Designing an antibody against ribosome-binding factor A

How does an antibody grip a surface where aromatic rings sit among charged side chains? This largely helical site on ribosome-binding factor A from Bacteroidota poses that problem: covering nonpolar surface is generally favorable, but taking water away from a charge has a cost. All structures and binding effects here are computed rather than measured, and may be mistaken.

Target: MSETIVQKKLAKLVQQELSNLISVEHAYTPGALLTIHLVRVTADLSLAKVYITVLPDGKLEAAVQALNDNAWAVRYSLAQRIRNKVRKIPELRFYADDSFIEADRINQLIDGLDIPPPSPEDDDADPV

Starting antibody Fv: VH: QVQLQESGPGLVKPSQTLSLTCTVSGGSISSRDYDWSWIRQPPGKGLEWIGVINFFDLSLYSPSLKSRVSISWDTSKNQFSLKLSSVTPADTAVYYCARAVFDDDYFYFDYWGQGTMVTVSS VL: QSALTQPPSVSGTPGQSVTISCAGANNNINFALYLSWYQQLPGTAPKLMIYKLNTRPSGIPDRFSGSKSGNTASLTISGLQAEDEADYYCASAFPGSLMVFGTGTKLTVL

In silico complex, binder last:
């Protein structure tokens, strides 16, 4: 299932502009440093799935909830920044980036099977 | 030149919905270049921004009014409208419609209607 | 919510320069990028006088000027005239969510 060029371009644009927008709008992530790791756009360009991390990571669930509760306001701000570059603005949905958590779970499963020991980098708690 | 004119009832009873319409002439409401806003001013007090609607039919509202307000538009009539539900006497004000310009992260109101007084009284 | 604070009143005599300040809350907001000024004559709608901190729309006299120092913006009216007597409002918008008017300043021309 490959993404089209248009999906990839819109995802990149959304990631760049949301990163700038969210760093200025502290009301959604008070006391947390937010990073957008990945944006995936659906084939019909109607939805942008936004995967985030925060520091300290204990605030991740609260940040995801706050951003989804305010997704319409964030979408309005995004629209103002990209109005001359797109025909429509995707809906936004925010998710915790659990790629490190999933990779760590798989590494722990492999360790339980006594396969070659993971390197220190297999501890996905390492910062990226 | 673009002109804006507010219309609607001047008297509204408490708990009802205030409904106002802004008619735009000399320009198109569906331009990508402009947003459309409502602002109010209680008698003897300052200006209070209510909200804005853009080309994509997205709206943004003042947090203090968000739960009671909606802004919509009708491109066939070149109009946009304000609805404010559950009004109280504190909603008594002159209501203005205005054209909003968003340019390189700057946001300002370059044309205003004359304003219409709405009194909320039992 | 954040407020933009203006002095309640200022006064001057014809020919003088007067300055109206607009101060933001202490939350690291750069007012220079999101600030405009409006004049409201008695019984009339507000009129845009300055946008983008220091730019005048067509038809606004060059004796109206805007400036910024730190978290405070200023509207300066040089060569004060009797018809400048009005209420003046600053306004700021954050990217994406808030539009806030200042508390307003009554300018009296003596």
């Amino acid at each position: 299932m490959s993404e089209t060029i248009v999906q990839k371009k819109l995802a990149k644009l959304v990631q760049q502009e949301l990163s700038n927008l969210i760093s200025v709008e502290h009301a959604y992530t008070p006391g947390a440093l937010l990073t957008i790791h990945l944006v995936r756009v659906t084939a019909d360009l109607s939805l942008a799935k936004v995967y985030i991390t925060v520091l300290p990571d204990g605030k991740l669930e609260a940040a995801v909830q706050a951003l989804n509760d305010n997704a319409w306001a964030v979408r309005y701000s995004l629209a103002q920044r990209i109005r001359n570059k797109v025909r429509k603005i995707p809906e936004l949905r925010f998710y915790a980036d659990d790629s490190f958590i999933e990779a760590d779970r798989i590494n722990q499963l492999i360790d339980g099977l006594d396969i070659p020991p993971p390197s220190p980098e297999d501890d996905d708690a390492d910062p990226v | 030149q673009v002109q804006l004119q507010e219309s609607g009832p001047g008297l509204v009873k408490p708990s009802q919905t205030l409904s106002l319409t802004c008619t735009v002439s000399g320009g198109s409401i569906s331009s990508r270049d402009y947003d459309w806003s409502w602002i109010r001013q209680p008698p003897g007090k300052g200006l209070e921004w209510i909200g804005v609607i853009n080309f994509f039919d997205l709206s943004l509202y003042s947090p203090s009014l968000k739960s009671r307000v909606s802004i919509s538009w009708d491109t066939s009539k070149n109009q946009f409208s304000l609805k404010l539900s559950s009004v109280t006497p504190a909603d008594t004000a002159v209501y203005y419609c205005a054209r909003a310009v968003f340019d390189d992260d700057y946001f300002y109101f370059d044309y205003w209607g004359q304003g219409t007084m709405v009194t909320v009284s039992s | 919510q954040s407020a933009l604070t203006q002095p309640p009143s200022v006064s001057g005599t014809p020919g003088q320069s007067v300055t109206i300040s607009c101060a933001g809350a202490n939350n690291n907001i750069n007012f220079a990028l999101y600030l405009s000024w409006y004049q409201q004559l008695p019984g009339t709608a507000p009129k845009l006088m300055i946008y983008k901190l220091n730019t005048r729309p067509s038809g606004i006299p060059d004796r109206f000027s805007g400036s910024k120092s730190g978290n405070t913006a200023s509207l300066t009216i040089s060569g004060l005239q009797a018809e400048d007597e009005a209420d003046y409002y600053c306004a700021s918008a954050f990217p994406g969510s808030l539009m806030v008017f200042g508390t307003g300043t009554k300018l009296t021309v003596l």

Numbering is sequential along each chain, and antibody residues are marked heavy or light. Each design modifies the incumbent, the best so far.

1. Problem: Heavy p.Ser59Thr alters a CDR-H2 serine that grazes target Trp72 and Tyr76. What does it do to predicted affinity? Solution: It raises it, and this design becomes the incumbent. Threonine grazes the same residues, so the contacts do not explain the gain.

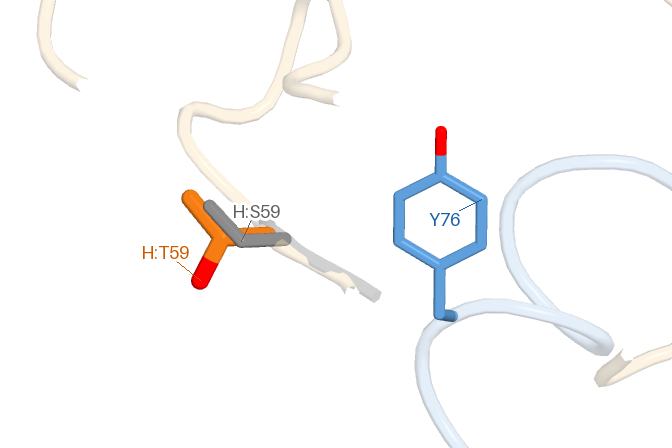
Heavy p.Ser59Thr beside target Tyr76, with the old side chain gray, the new one orange and the target blue. Here and below, any dashes link polar atoms that lie close in one sampled model; the description keeps to bonds found in a majority of the models.

2. Problem: Light p.Ile29Pro changes a CDR-L1 residue with no lasting target contact. Is predicted binding increased, decreased or unchanged? Solution: Essentially unchanged, so the incumbent stays. Proline makes no lasting contact either, which probably explains the indifference.

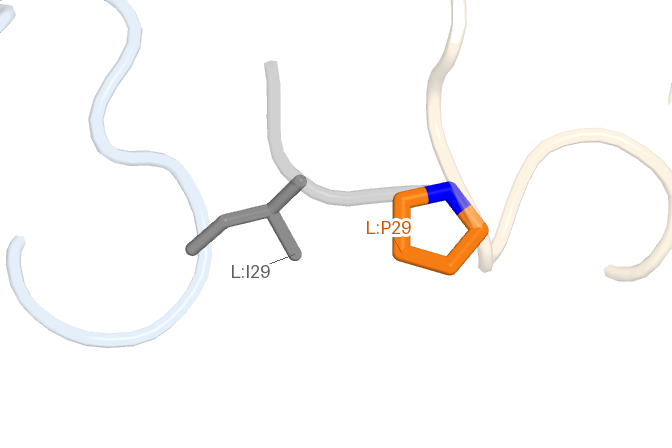
Light p.Ile29Pro, with the old binder overlaid on the new pose and no target residue close enough to draw.

3. Problem: Heavy p.Asn54Arg, p.Leu60Phe and p.Phe102Asp come together. The asparagine rests on target Tyr76 and hydrogen-bonds to Gln80; the leucine covers Trp72, Ala73 and Tyr76; the phenylalanine meets Gln80 while its backbone bonds to Arg83. Is modelled binding stronger or weaker? Solution: Far weaker, and the incumbent stands. No reliable pose emerges. Larger side chains may crowd target Tyr76, but no substitution can be singled out.

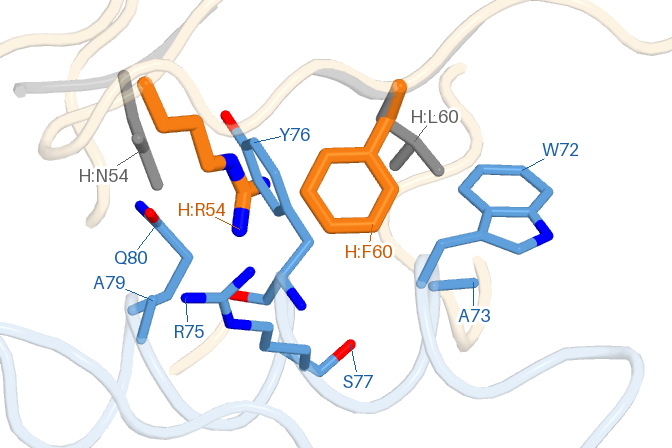
Heavy p.Leu60Phe and p.Asn54Arg, overlaid on the earlier pose near target Trp72, Tyr76 and Gln80.

4. Problem: Heavy p.Leu58Gln joins heavy p.Phe102Asp and light p.Leu35Val. Heavy Leu58 lies against target Arg75 and Tyr76, the phenylalanine contacts Gln80 and Arg83, and light Leu35 has no steady target partner. What happens to predicted affinity? Solution: It falls sharply, and the incumbent remains. The complex cannot be modelled confidently. A polar amide at heavy 58 may spoil nonpolar packing, though its effect is not isolated.

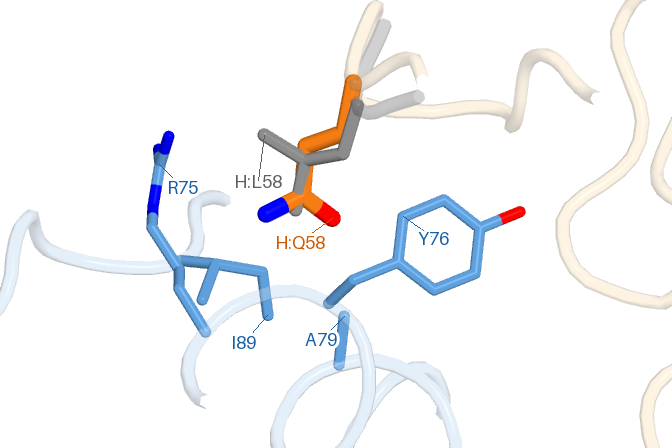
Heavy p.Leu58Gln near target Arg75, Tyr76, Ala79 and Ile89.

5. Problem: Heavy p.Asp33Ser accompanies light p.Gly96Asn and p.Ser97Gly. The aspartate skims target Arg83 and Asn84; light Gly96 hydrogen-bonds through its backbone to target Ser77, which light Ser97 brushes. Does computed binding increase, decrease or hold? Solution: It roughly holds, as does the incumbent. Heavy Ser33 skims target Arg83, light Asn96 brushes target Tyr28 and Ala73, and light Gly97 loses steady contact. New packing between light Pro95 and target Glu25 may offset the lost bond.

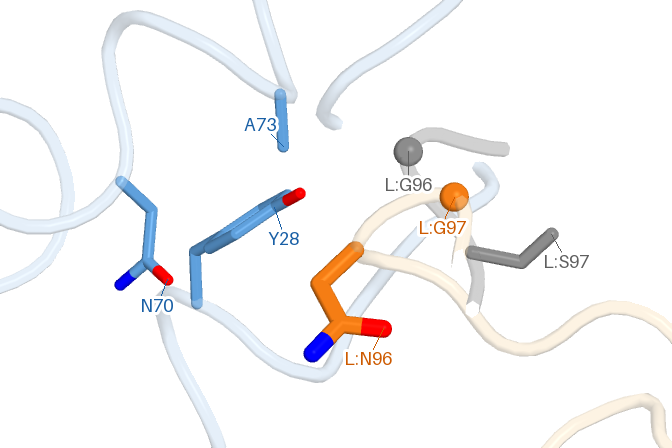
Light p.Gly96Asn and p.Ser97Gly near target Tyr28, Asn70 and Ala73, with the old binder overlaid on the new pose.

6. Problem: Heavy p.Arg32Gln and p.Val52Phe join light p.Pro95Arg. The arginine hydrogen-bonds to the backbone of target Arg83 and Val86, the valine sits against Tyr76, and the proline grazes Leu21, Glu25 and Ser77. Stronger or weaker predicted binding? Solution: Much weaker, leaving the incumbent in place. With no dependable pose, lost hydrogen bonds and crowding at target Tyr76 are only possible causes.

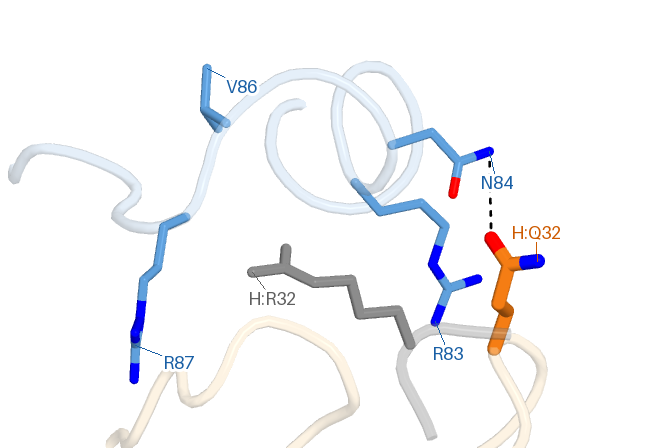
Heavy p.Arg32Gln near target Arg83, Asn84, Val86 and Arg87.

7. Problem: Heavy p.Leu58Arg comes with light p.Phe31Tyr and p.Pro95Asn. The leucine contacts target Arg75 and Tyr76, the phenylalanine has no steady contact, and the proline skims Leu21, Glu25 and Ser77. What does this do to expected affinity? Solution: It lowers it greatly, so the incumbent stays. The pose is uncertain. A positive charge beside target Arg75 could be unfavorable, but the light substitutions may contribute.

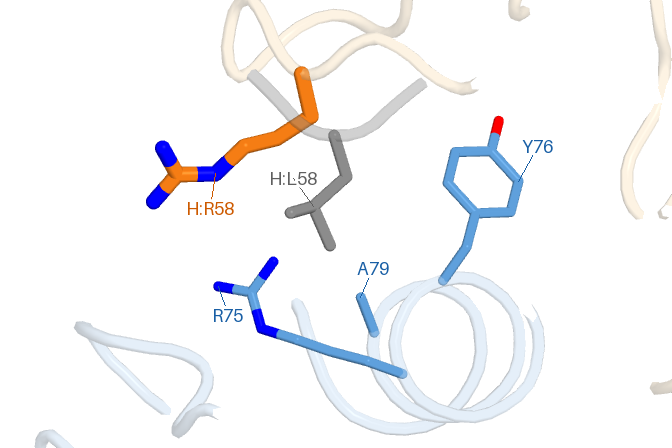
Heavy p.Leu58Arg near target Arg75, Tyr76 and Ala79.

8. Problem: Light p.Phe31Pro, p.Pro95Ala and p.Gly96Pro replace that same phenylalanine and proline, plus the glycine bonded to target Ser77. Is modelled binding increased, decreased or unchanged? Solution: About unchanged, and the incumbent is kept. Light Pro31 makes no steady contact, light Ala95 settles on target Glu25 and Ala27, and light Pro96 grazes target Ala27, Asn70 and Ala73. Packing may again compensate for the missing bond.

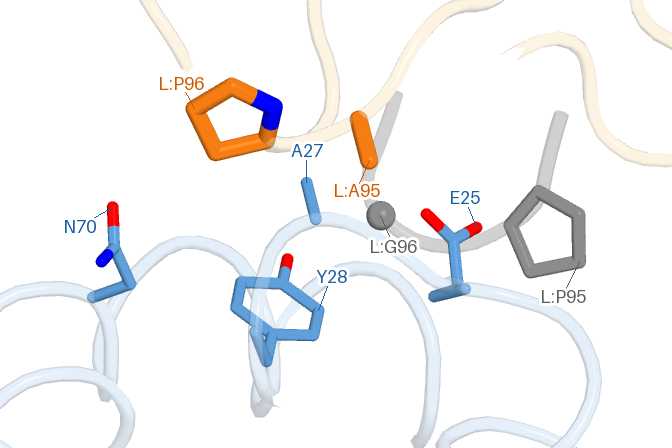
Light p.Pro95Ala and p.Gly96Pro near target Glu25, Ala27, Tyr28 and Asn70, with the old binder overlaid on the new pose.

9. Problem: Heavy p.Leu58Met joins light p.Gly96Pro and p.Ser97Pro. The leucine rests on target Arg75 and Tyr76, while the glycine and serine contact Ser77. Is predicted binding stronger or weaker? Solution: Stronger, and all three enter the incumbent. Methionine keeps leucine's partners and adds target Ile89 and Ala79, the latter released by heavy Phe56. Light Pro96 makes a backbone hydrogen bond to target Tyr28, and light Pro97 presses on target Ala73 and Tyr76. Methionine's flexible reach and a stiffer CDR-L3 may both help.

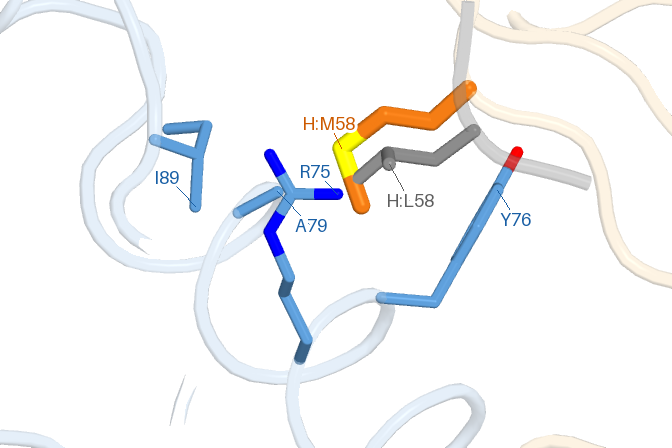
Heavy p.Leu58Met near target Arg75, Tyr76, Ala79 and Ile89.

10. Problem: Heavy p.Met58Glu alone replaces the methionine touching target Arg75, Tyr76, Ala79 and Ile89. What happens to computed affinity? Solution: It drops steeply, so the incumbent keeps methionine. Glutamate forms a salt bridge with target Arg75 and retains Tyr76, but loses Ala79 and Ile89. Elsewhere, heavy Asp35 pairs with target Arg83, heavy Phe56 regains target Ala79, and heavy Phe107 leaves target Tyr76. The salt bridges apparently cannot repay the lost packing and the cost of partly burying a carboxylate.

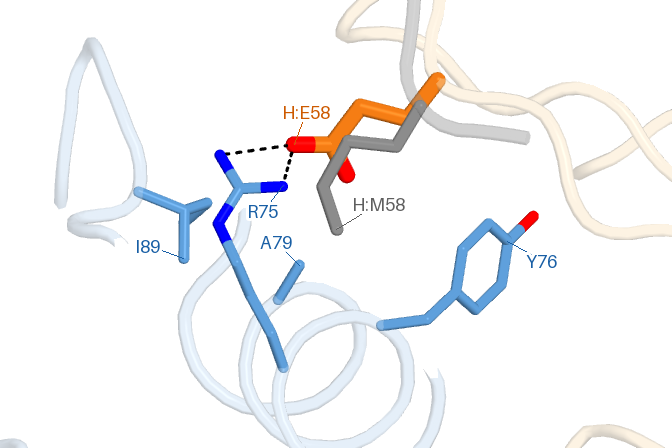
Heavy p.Met58Glu near target Arg75, Tyr76, Ala79 and Ile89.

11. Problem: Heavy p.Phe102Asp and p.Asp105Tyr accompany light p.Phe31Trp. Heavy Phe102 lies on target Ser77 and Gln80, heavy Asp105 forms a salt bridge with target Arg81, and light Phe31 now meets target Ala27. Does predicted binding increase, decrease or hold? Solution: It increases, giving a new incumbent. Heavy Asp102 hydrogen-bonds to target Gln80 and pairs with Arg83. Heavy Tyr105 lies against target Leu21, Ser77 and Arg81, hydrogen-bonding to Glu17 and the backbone of Glu17 and Leu21. Light Trp31 has no steady contact. Heavy Asp104 takes over the bridge to target Arg81, while heavy Asp35 trades its bond to target Gln80 for a bridge to Arg83. Relocating CDR-H3's ring and charge plausibly suits the surface better, although credit cannot be divided.

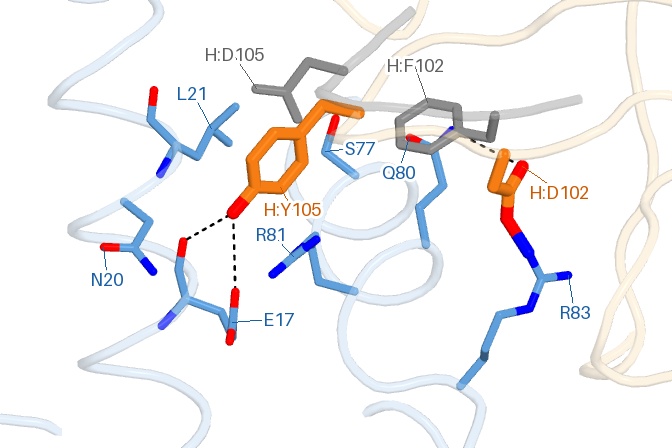
Heavy p.Asp105Tyr and p.Phe102Asp near target Glu17, Leu21, Gln80, Arg81 and Arg83.

12. Problem: Heavy p.Phe56Met and p.Thr59Arg join light p.Pro97Ile. The phenylalanine nestles against target Arg83, Arg87, Lys88 and Ile89, the threonine brushes Tyr76, and the proline covers Ala73 and Tyr76. Stronger or weaker modelled binding? Solution: Far weaker, and the incumbent stands. No trustworthy pose is found. Losing the ring against the target loop may matter, as may the added charge or a looser CDR-L3.

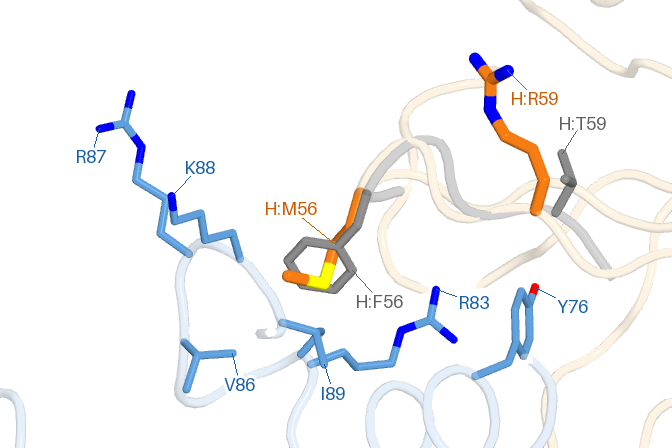
Heavy p.Phe56Met and p.Thr59Arg near target Tyr76, Arg83, Arg87, Lys88 and Ile89.

13. Problem: Heavy p.Asp33Glu and p.Met58Trp come with light p.Leu98Val. The aspartate grazes target Arg83 and Asn84, the methionine spans Arg75, Tyr76, Ala79 and Ile89, and the leucine leans on Trp72. What does this do to predicted affinity? Solution: It lowers it sharply, and the incumbent remains. The antibody cannot be placed confidently. Tryptophan may be too bulky here, or valine too short to reach target Trp72.

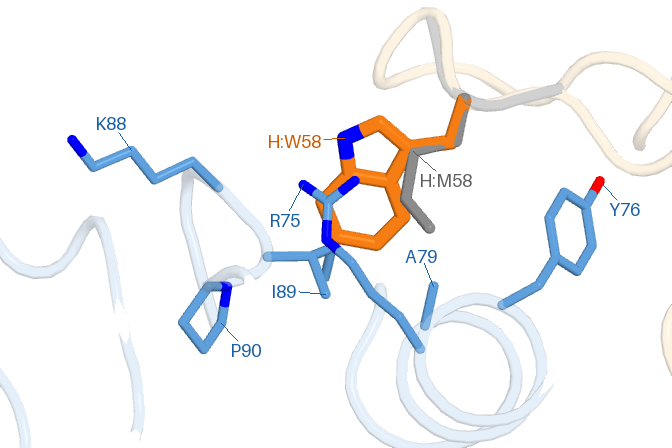
Heavy p.Met58Trp, overlaid on the earlier pose near target Arg75, Tyr76, Ala79 and Ile89.

14. Problem: Heavy p.Ile53Phe enlarges a CDR-H2 residue that only skims target Tyr76. Is expected binding increased, decreased or unchanged? Solution: Effectively unchanged, so the incumbent keeps isoleucine. Phenylalanine hydrogen-bonds to target Tyr76 through its backbone, suggesting that the ring itself adds little.

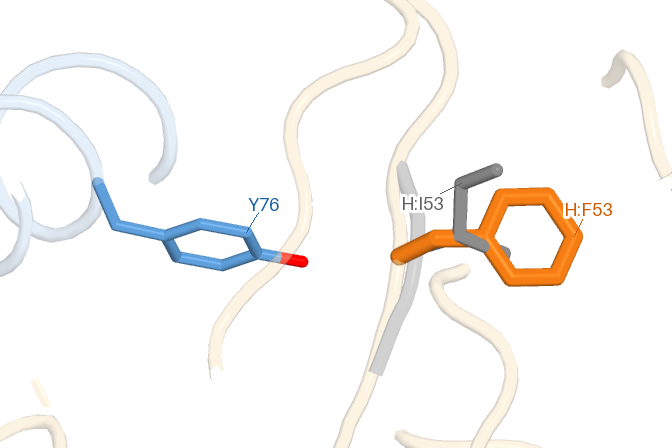
Heavy p.Ile53Phe beside target Tyr76.

The best overall is design 11, with a confidently modelled interface and far better predicted binding than the start. It carries heavy p.Leu58Met, p.Ser59Thr, p.Phe102Asp and p.Asp105Tyr, with light p.Phe31Trp, p.Gly96Pro and p.Ser97Pro.

Final antibody: VH: QVQLQESGPGLVKPSQTLSLTCTVSGGSISSRDYDWSWIRQPPGKGLEWIGVINFFDMTLYSPSLKSRVSISWDTSKNQFSLKLSSVTPADTAVYYCARAVDDDYYFYFDYWGQGTMVTVSS VL: QSALTQPPSVSGTPGQSVTISCAGANNNINWALYLSWYQQLPGTAPKLMIYKLNTRPSGIPDRFSGSKSGNTASLTISGLQAEDEADYYCASAFPPPLMVFGTGTKLTVL

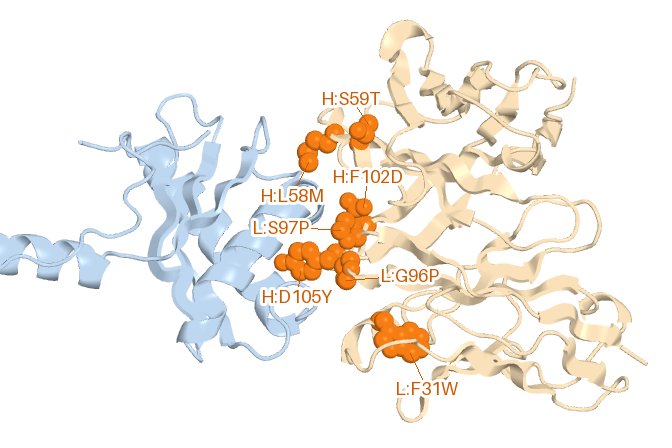
The final complex, with the target pale blue, the antibody pale orange and side chains that differ from the start as orange spheres.

The predictions favor nonpolar cover around target Trp72 and Tyr76, supplied by heavy Val52, Met58, Leu60 and Phe107 and light Pro97 and Leu98. At the neighboring target loop, they favor keeping the ring of heavy Phe56 and the hydrogen bonds of heavy Arg32. Acids at heavy 35, 102 and 104 complement target Arg81 and Arg83, while heavy Tyr105 combines packing with hydrogen bonding near target Glu17 and Leu21. Threonine is preferred to serine at heavy 59, for unclear reasons.

The clearest thing to avoid is glutamate at heavy 58, despite its salt bridge. Other polar or bulky residues there, and larger ones at heavy 52, 54 and 60, also look risky, though they appear only in combinations. Such evidence needs care: heavy p.Phe102Asp belongs both to designs with far weaker predicted binding and to the best one.